Scientist: The target is Immunity protein 50: MNVKVADILDENRVVVQVERNEFIAEWDGDKPERNESYAVEMDIDDELIWKTNICFSSENDNVIIQKDKGIKIVAKLDYNSEDNLATLKVYDSIVLIDIEGIKQDISNEWVEINCDSIRVSNINL

The starting binder is a nanobody: EVQLVESGGGLVQPGGSLTLSCAASGFTVSDYLMAWYRQAPGKKRELVAGILGKRSRFYMDSVKGRFTISRDNAKNSVYLQMNSLRAEDTAVYYCATVDYRISGYKIRQELMLWGQGTLVTVSS

Where do they meet?

Colleague: Every structure and outcome here is computed, and none is measured. Numbering runs sequentially along each chain, without an antibody scheme. The target's strands present L85, T87, I94 and L96, bordered by K89 and the acidic loop residues D45, E82 and D83. The binder covers this site with its CDR loops and part of its framework.

Scientist: The first step is G104→H in CDR3, where the glycine only grazes target D98. Should this variant bind worse than the starting design?

Colleague: No, it is predicted to bind better, and becomes the running best. The histidine also just grazes D98, and binder K106 loses its salt bridge to target D45, so the contacts don't explain the gain.

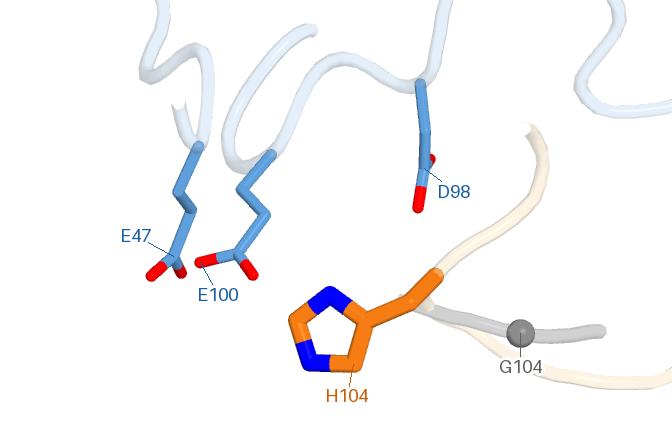
G104→H is shown with the old residue in gray, the new in orange, and target E47, D98 and E100 in blue. The close-ups each come from a single predicted structure, whose polar contacts are dashed; the discussion ignores those that don't recur across predictions.

Scientist: F58 in CDR2 lies against target L85, T87, I94 and L96. How does F58→Y fare against the running best?

Colleague: It fares far worse in the prediction and is dropped. No reliable pose emerges, so its contacts are unknown. The added hydroxyl may be costly to bury on this largely nonpolar patch.

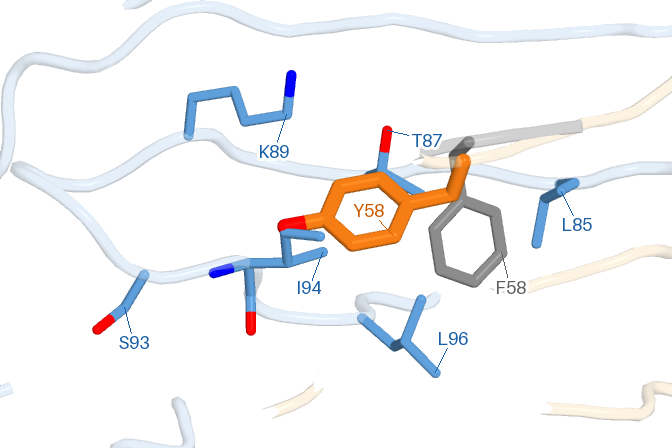
F58→Y is laid onto the earlier design's pose, beside target L85, T87, I94 and L96.

Scientist: I102 in CDR3 has no lasting contact with the target. What happens to binding with I102→K?

Colleague: Predicted binding improves, and the substitution is kept. The lysine rests on target D98 and forms a salt bridge with it, which plausibly drives the gain. The binder also shifts, bringing its M60 against target K89 and its Y105 against target E47.

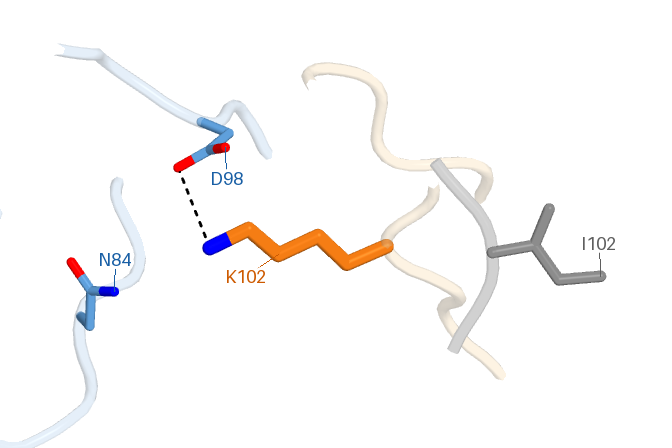
I102→K is shown near target N84 and D98, with the old binder laid onto the new pose.

Scientist: Y100 in CDR3 now sits against target L96. Does Y100→D disrupt the association?

Colleague: Yes, the modelled association is severely disrupted, so Y100 stays. The aspartate finds no steady partner, the pose moves, and binder K102 loses its salt bridge to target D98. Trading an aromatic ring for a negative charge probably suits neither the leucine nor its acidic surroundings.

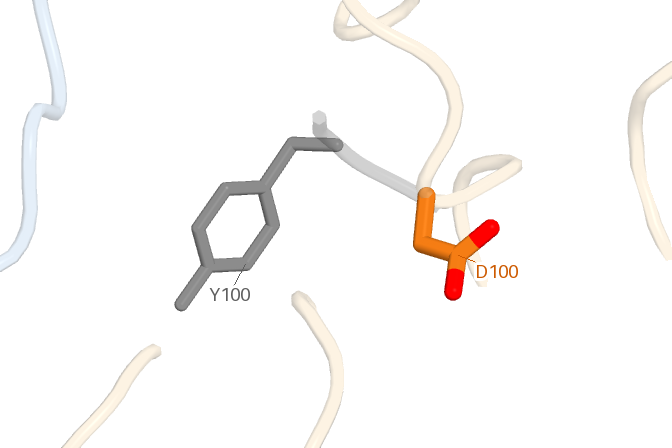
Y100→D is shown with the old binder laid onto the new pose.

Scientist: R55 in CDR2 lies against target N80 and E82, forms salt bridges with target E82 and D105, and hydrogen-bonds through its backbone to D83. Does R55→S give the target a stronger partner?

Colleague: Yes, a stronger partner is predicted, and it becomes the running best. Serine keeps the backbone bond and hydrogen-bonds to N80 and E82. A short polar group seems to fit this loop better than a long charged one, even at the cost of salt bridges.

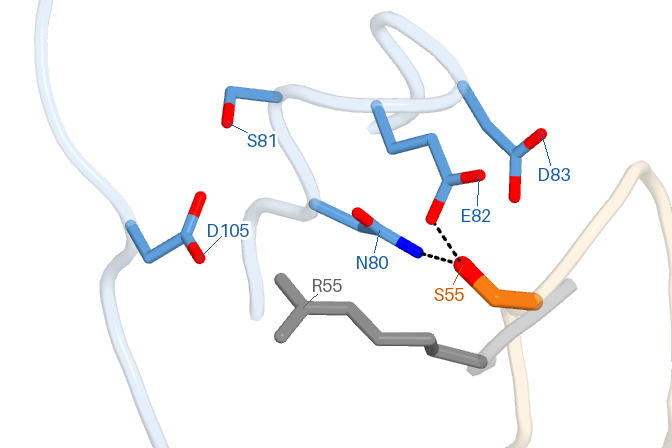
R55→S is shown with target N80, E82, D83 and D105.

Scientist: In this design, binder F58 rests on target I94. True or false: F58→Y would now outperform the running best.

Colleague: False, it is predicted to underperform badly again, so F58 stays. The tyrosine touches target T87 and I94, but binder M60 leaves target D92, and binder D61 loses its salt bridge to target K76. Accommodating the hydroxyl may unsettle the neighboring stretch.

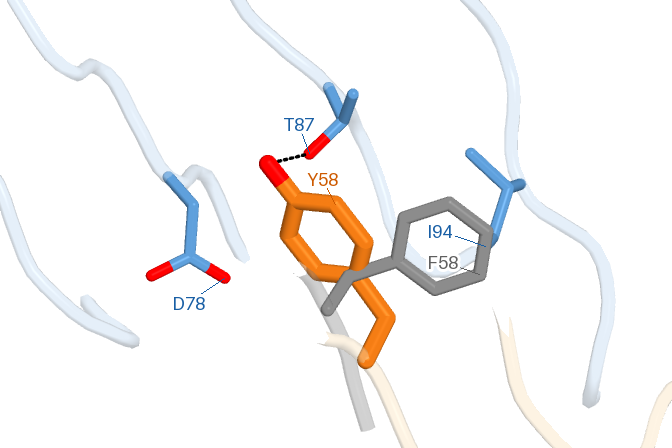
F58→Y is shown with target D78, T87 and I94.

Scientist: G53 in CDR2 just brushes target D83. Should G53→Y bind worse than the running best?

Colleague: Yes, far worse by prediction, and it is set aside. The tyrosine hardly engages D83 either, while binder S55 loses its hydrogen bond to target N80 and binder L52 comes off target L96. The loop may need a backbone shape that glycine adopts most easily.

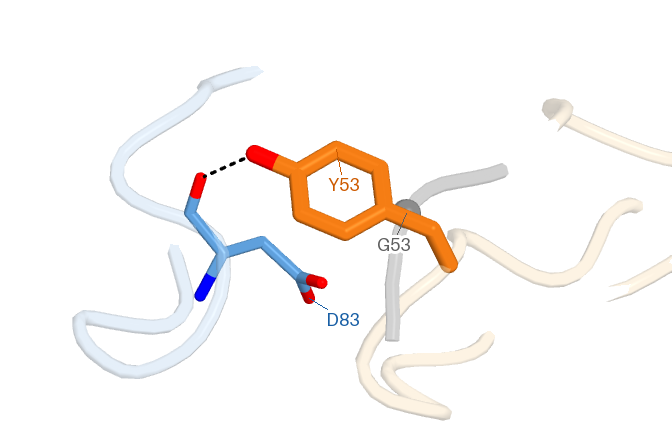
G53→Y is shown beside target D83.

Scientist: I107 in CDR3 nestles against target L96 and I97. How does I107→L fare?

Colleague: It is predicted to fare worse, so I107 stays. Leucine makes no lasting contact, and the binder shifts. The two side chains are the same size, so isoleucine's branching near the backbone probably matters to the fit.

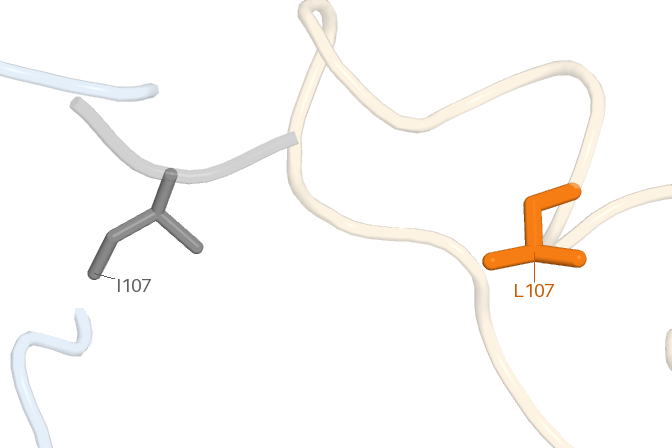
I107→L is shown with the old binder laid onto the new pose.

Scientist: Y105 in CDR3 lies along target D46 and E47. What happens to binding if we go with Y105→F?

Colleague: Predicted binding gets much weaker, and the tyrosine is retained. Phenylalanine only skims those residues, and the pose changes. The hydroxyl likely makes the ring a better neighbor for this acidic loop, though no specific hydrogen bond is evident.

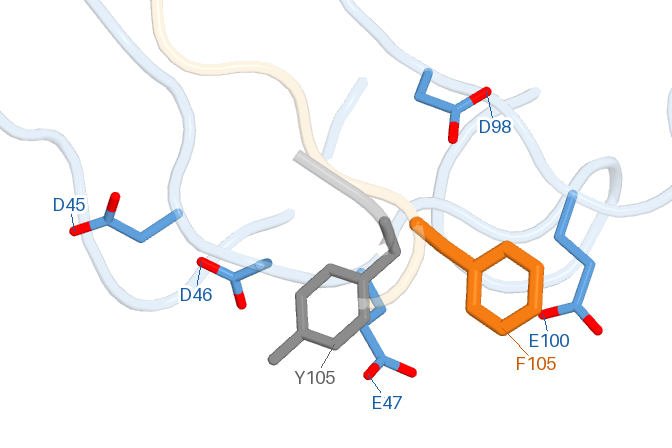
Y105→F is shown with target D45, D46, E47, D98 and E100.

Scientist: Back at binder F58, which rests on target I94, does F58→S disrupt the association?

Colleague: Yes, it is predicted to disrupt it severely, so F58 remains. The variant cannot be placed reliably on the target. Serine presumably leaves the nonpolar patch uncovered. Taken with the tyrosine results, that suggests a need for bulk without a polar tip.

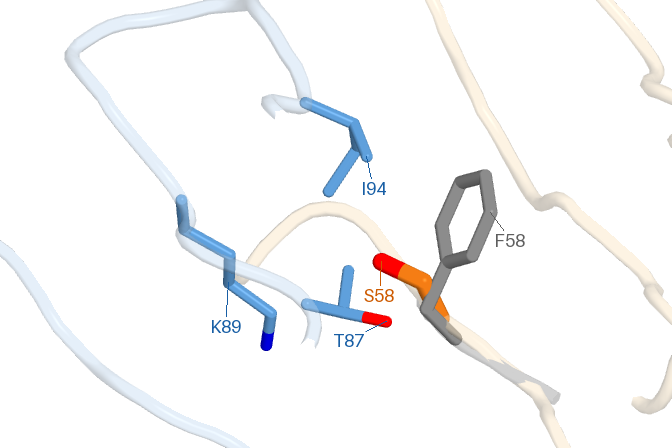
F58→S is laid onto the earlier design's pose, beside target T87, K89 and I94.

Scientist: K106 in CDR3 leans on target D45. Could you check whether K106→R makes a stronger partner?

Colleague: No, the prediction is a weaker one, so K106 stays. Arginine still touches D45 and adds a hydrogen bond to that residue's backbone. These contacts don't account for the loss.

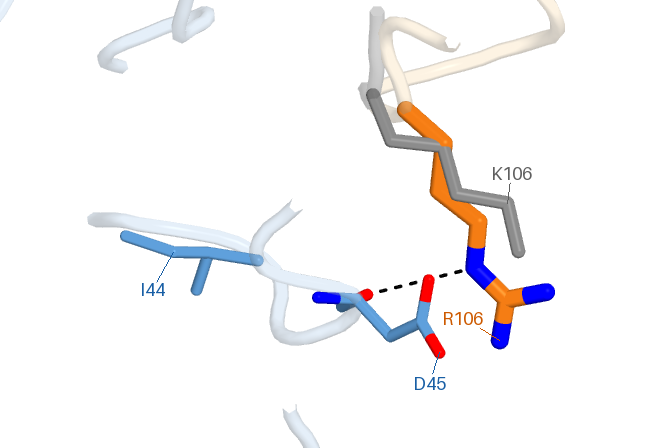
K106→R is shown with target I44 and D45.

Scientist: Y59 in CDR2 hydrogen-bonds through its backbone to target K89. True or false: Y59→A would outperform the running best.

Colleague: False, the two are predicted to tie, and the running best is unchanged. Alanine makes the same backbone bond, which may be why the ring is dispensable. Some CDR3 contacts, to target D43 and L96, lapse without evident cost.

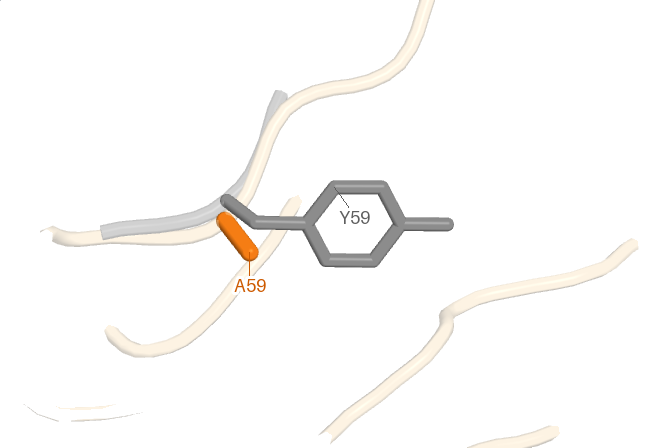
Y59→A is shown in close-up on the binder.

Scientist: Binder S55 hydrogen-bonds to target N80 and E82, and through its backbone to D83. Should S55→K bind worse than the running best?

Colleague: Yes, it is expected to bind far worse, so S55 stays. Lysine keeps the backbone bond and lies against E82, but loses serine's other hydrogen bonds. As with arginine, a positive charge seems a poor replacement for a close polar fit.

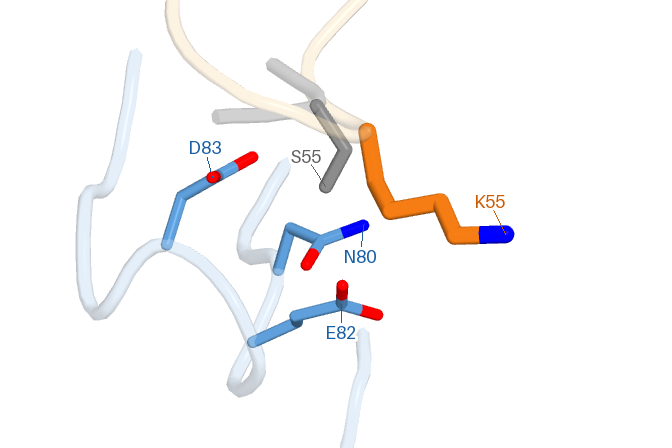
S55→K is shown with target N80, E82 and D83.

Scientist: L33 in CDR1 makes only glancing contact with target L96. How does L33→Y fare?

Colleague: It fares far worse in the prediction and is dropped. Tyrosine settles onto L96, but binder L52 loses its own contact there, and binder Y59 loses its backbone bond to target K89. The larger ring may crowd CDR2.

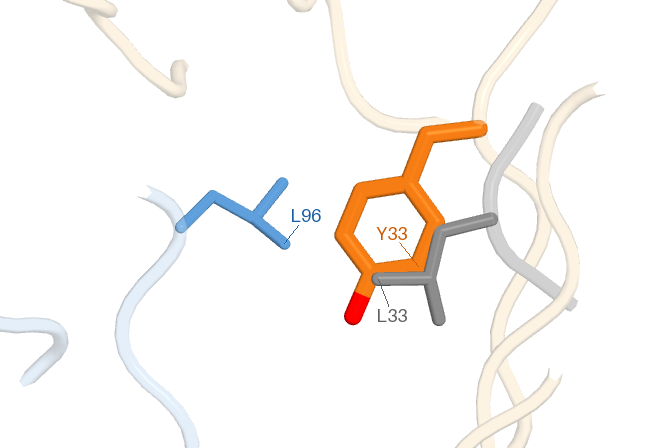
L33→Y is shown beside target L96.

Scientist: S56 in CDR2 hydrogen-bonds to target N80 and D83, and its backbone also bonds to D83. Does S56→H disrupt the association?

Colleague: No, the computed association is about the same, and S56 is retained. Histidine keeps the backbone bond, touches target D78, Y79, N80 and L85, and hydrogen-bonds to T87. The wider contact may simply offset the serine bonds it gives up.

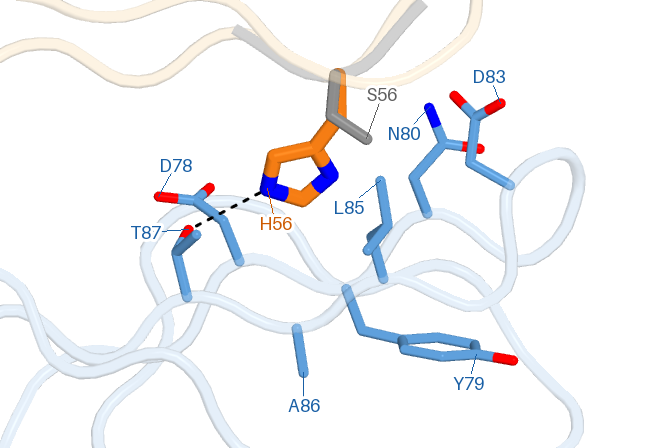
S56→H is shown with target D78, Y79, N80, D83, L85 and T87.

Scientist: L52 in CDR2 sits against target L85 and L96. Does L52→Y give the target a stronger partner than the running best?

Colleague: Yes, a stronger partner is predicted, and the substitution is kept. Tyrosine preserves the contacts with both leucines and adds a hydrogen bond to target T87, while binder Y100 and I107 also come against L85. It probably suits this spot by covering nonpolar surface while giving its hydroxyl a partner.

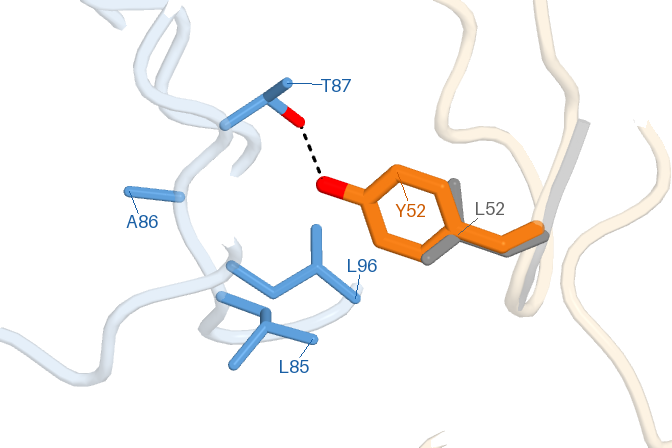
L52→Y is shown with target L85, A86, T87 and L96.

Scientist: Which design is best overall?

Colleague: The one carrying L52→Y/R55→S/I102→K/G104→H. It is predicted to bind far better than the start, and its interface is modelled with confidence. Its sequence is: EVQLVESGGGLVQPGGSLTLSCAASGFTVSDYLMAWYRQAPGKKRELVAGIYGKSSRFYMDSVKGRFTISRDNAKNSVYLQMNSLRAEDTAVYYCATVDYRKSHYKIRQELMLWGQGTLVTVSS

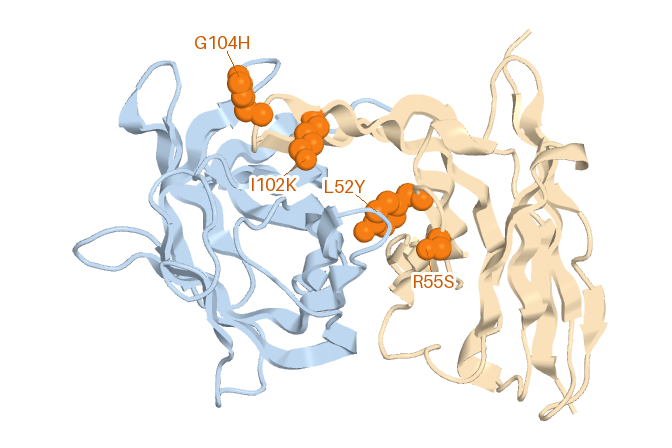
The final complex is shown with the target in pale blue, the binder in pale orange, and L52→Y/R55→S/I102→K/G104→H as orange spheres.

Scientist: So what does this target want from a binder?

Colleague: The predictions favor closely fitted aromatic and hydrophobic side chains over target L85, T87, I94 and L96. On the binder, that means phenylalanine at 58, tyrosine at 52 and 100, and isoleucine at 107.

Around that patch they favor polar groups matched to each acidic loop: binder S55 at target N80 and E82, binder K102 at target D98, and binder Y105 at target D46 and E47. Binder H104 and K106 are also preferred, for unclear reasons. Position 59 tolerates alanine, and 56 tolerates histidine.

They argue against tyrosine's bulk at binder positions 33 and 53, long positive side chains at 55, aspartate at 100, and either tyrosine or serine at 58. Even conservative substitutions need care, since adding a hydroxyl at 58, removing one at 105 or moving a branch at 107 each weakens predicted binding.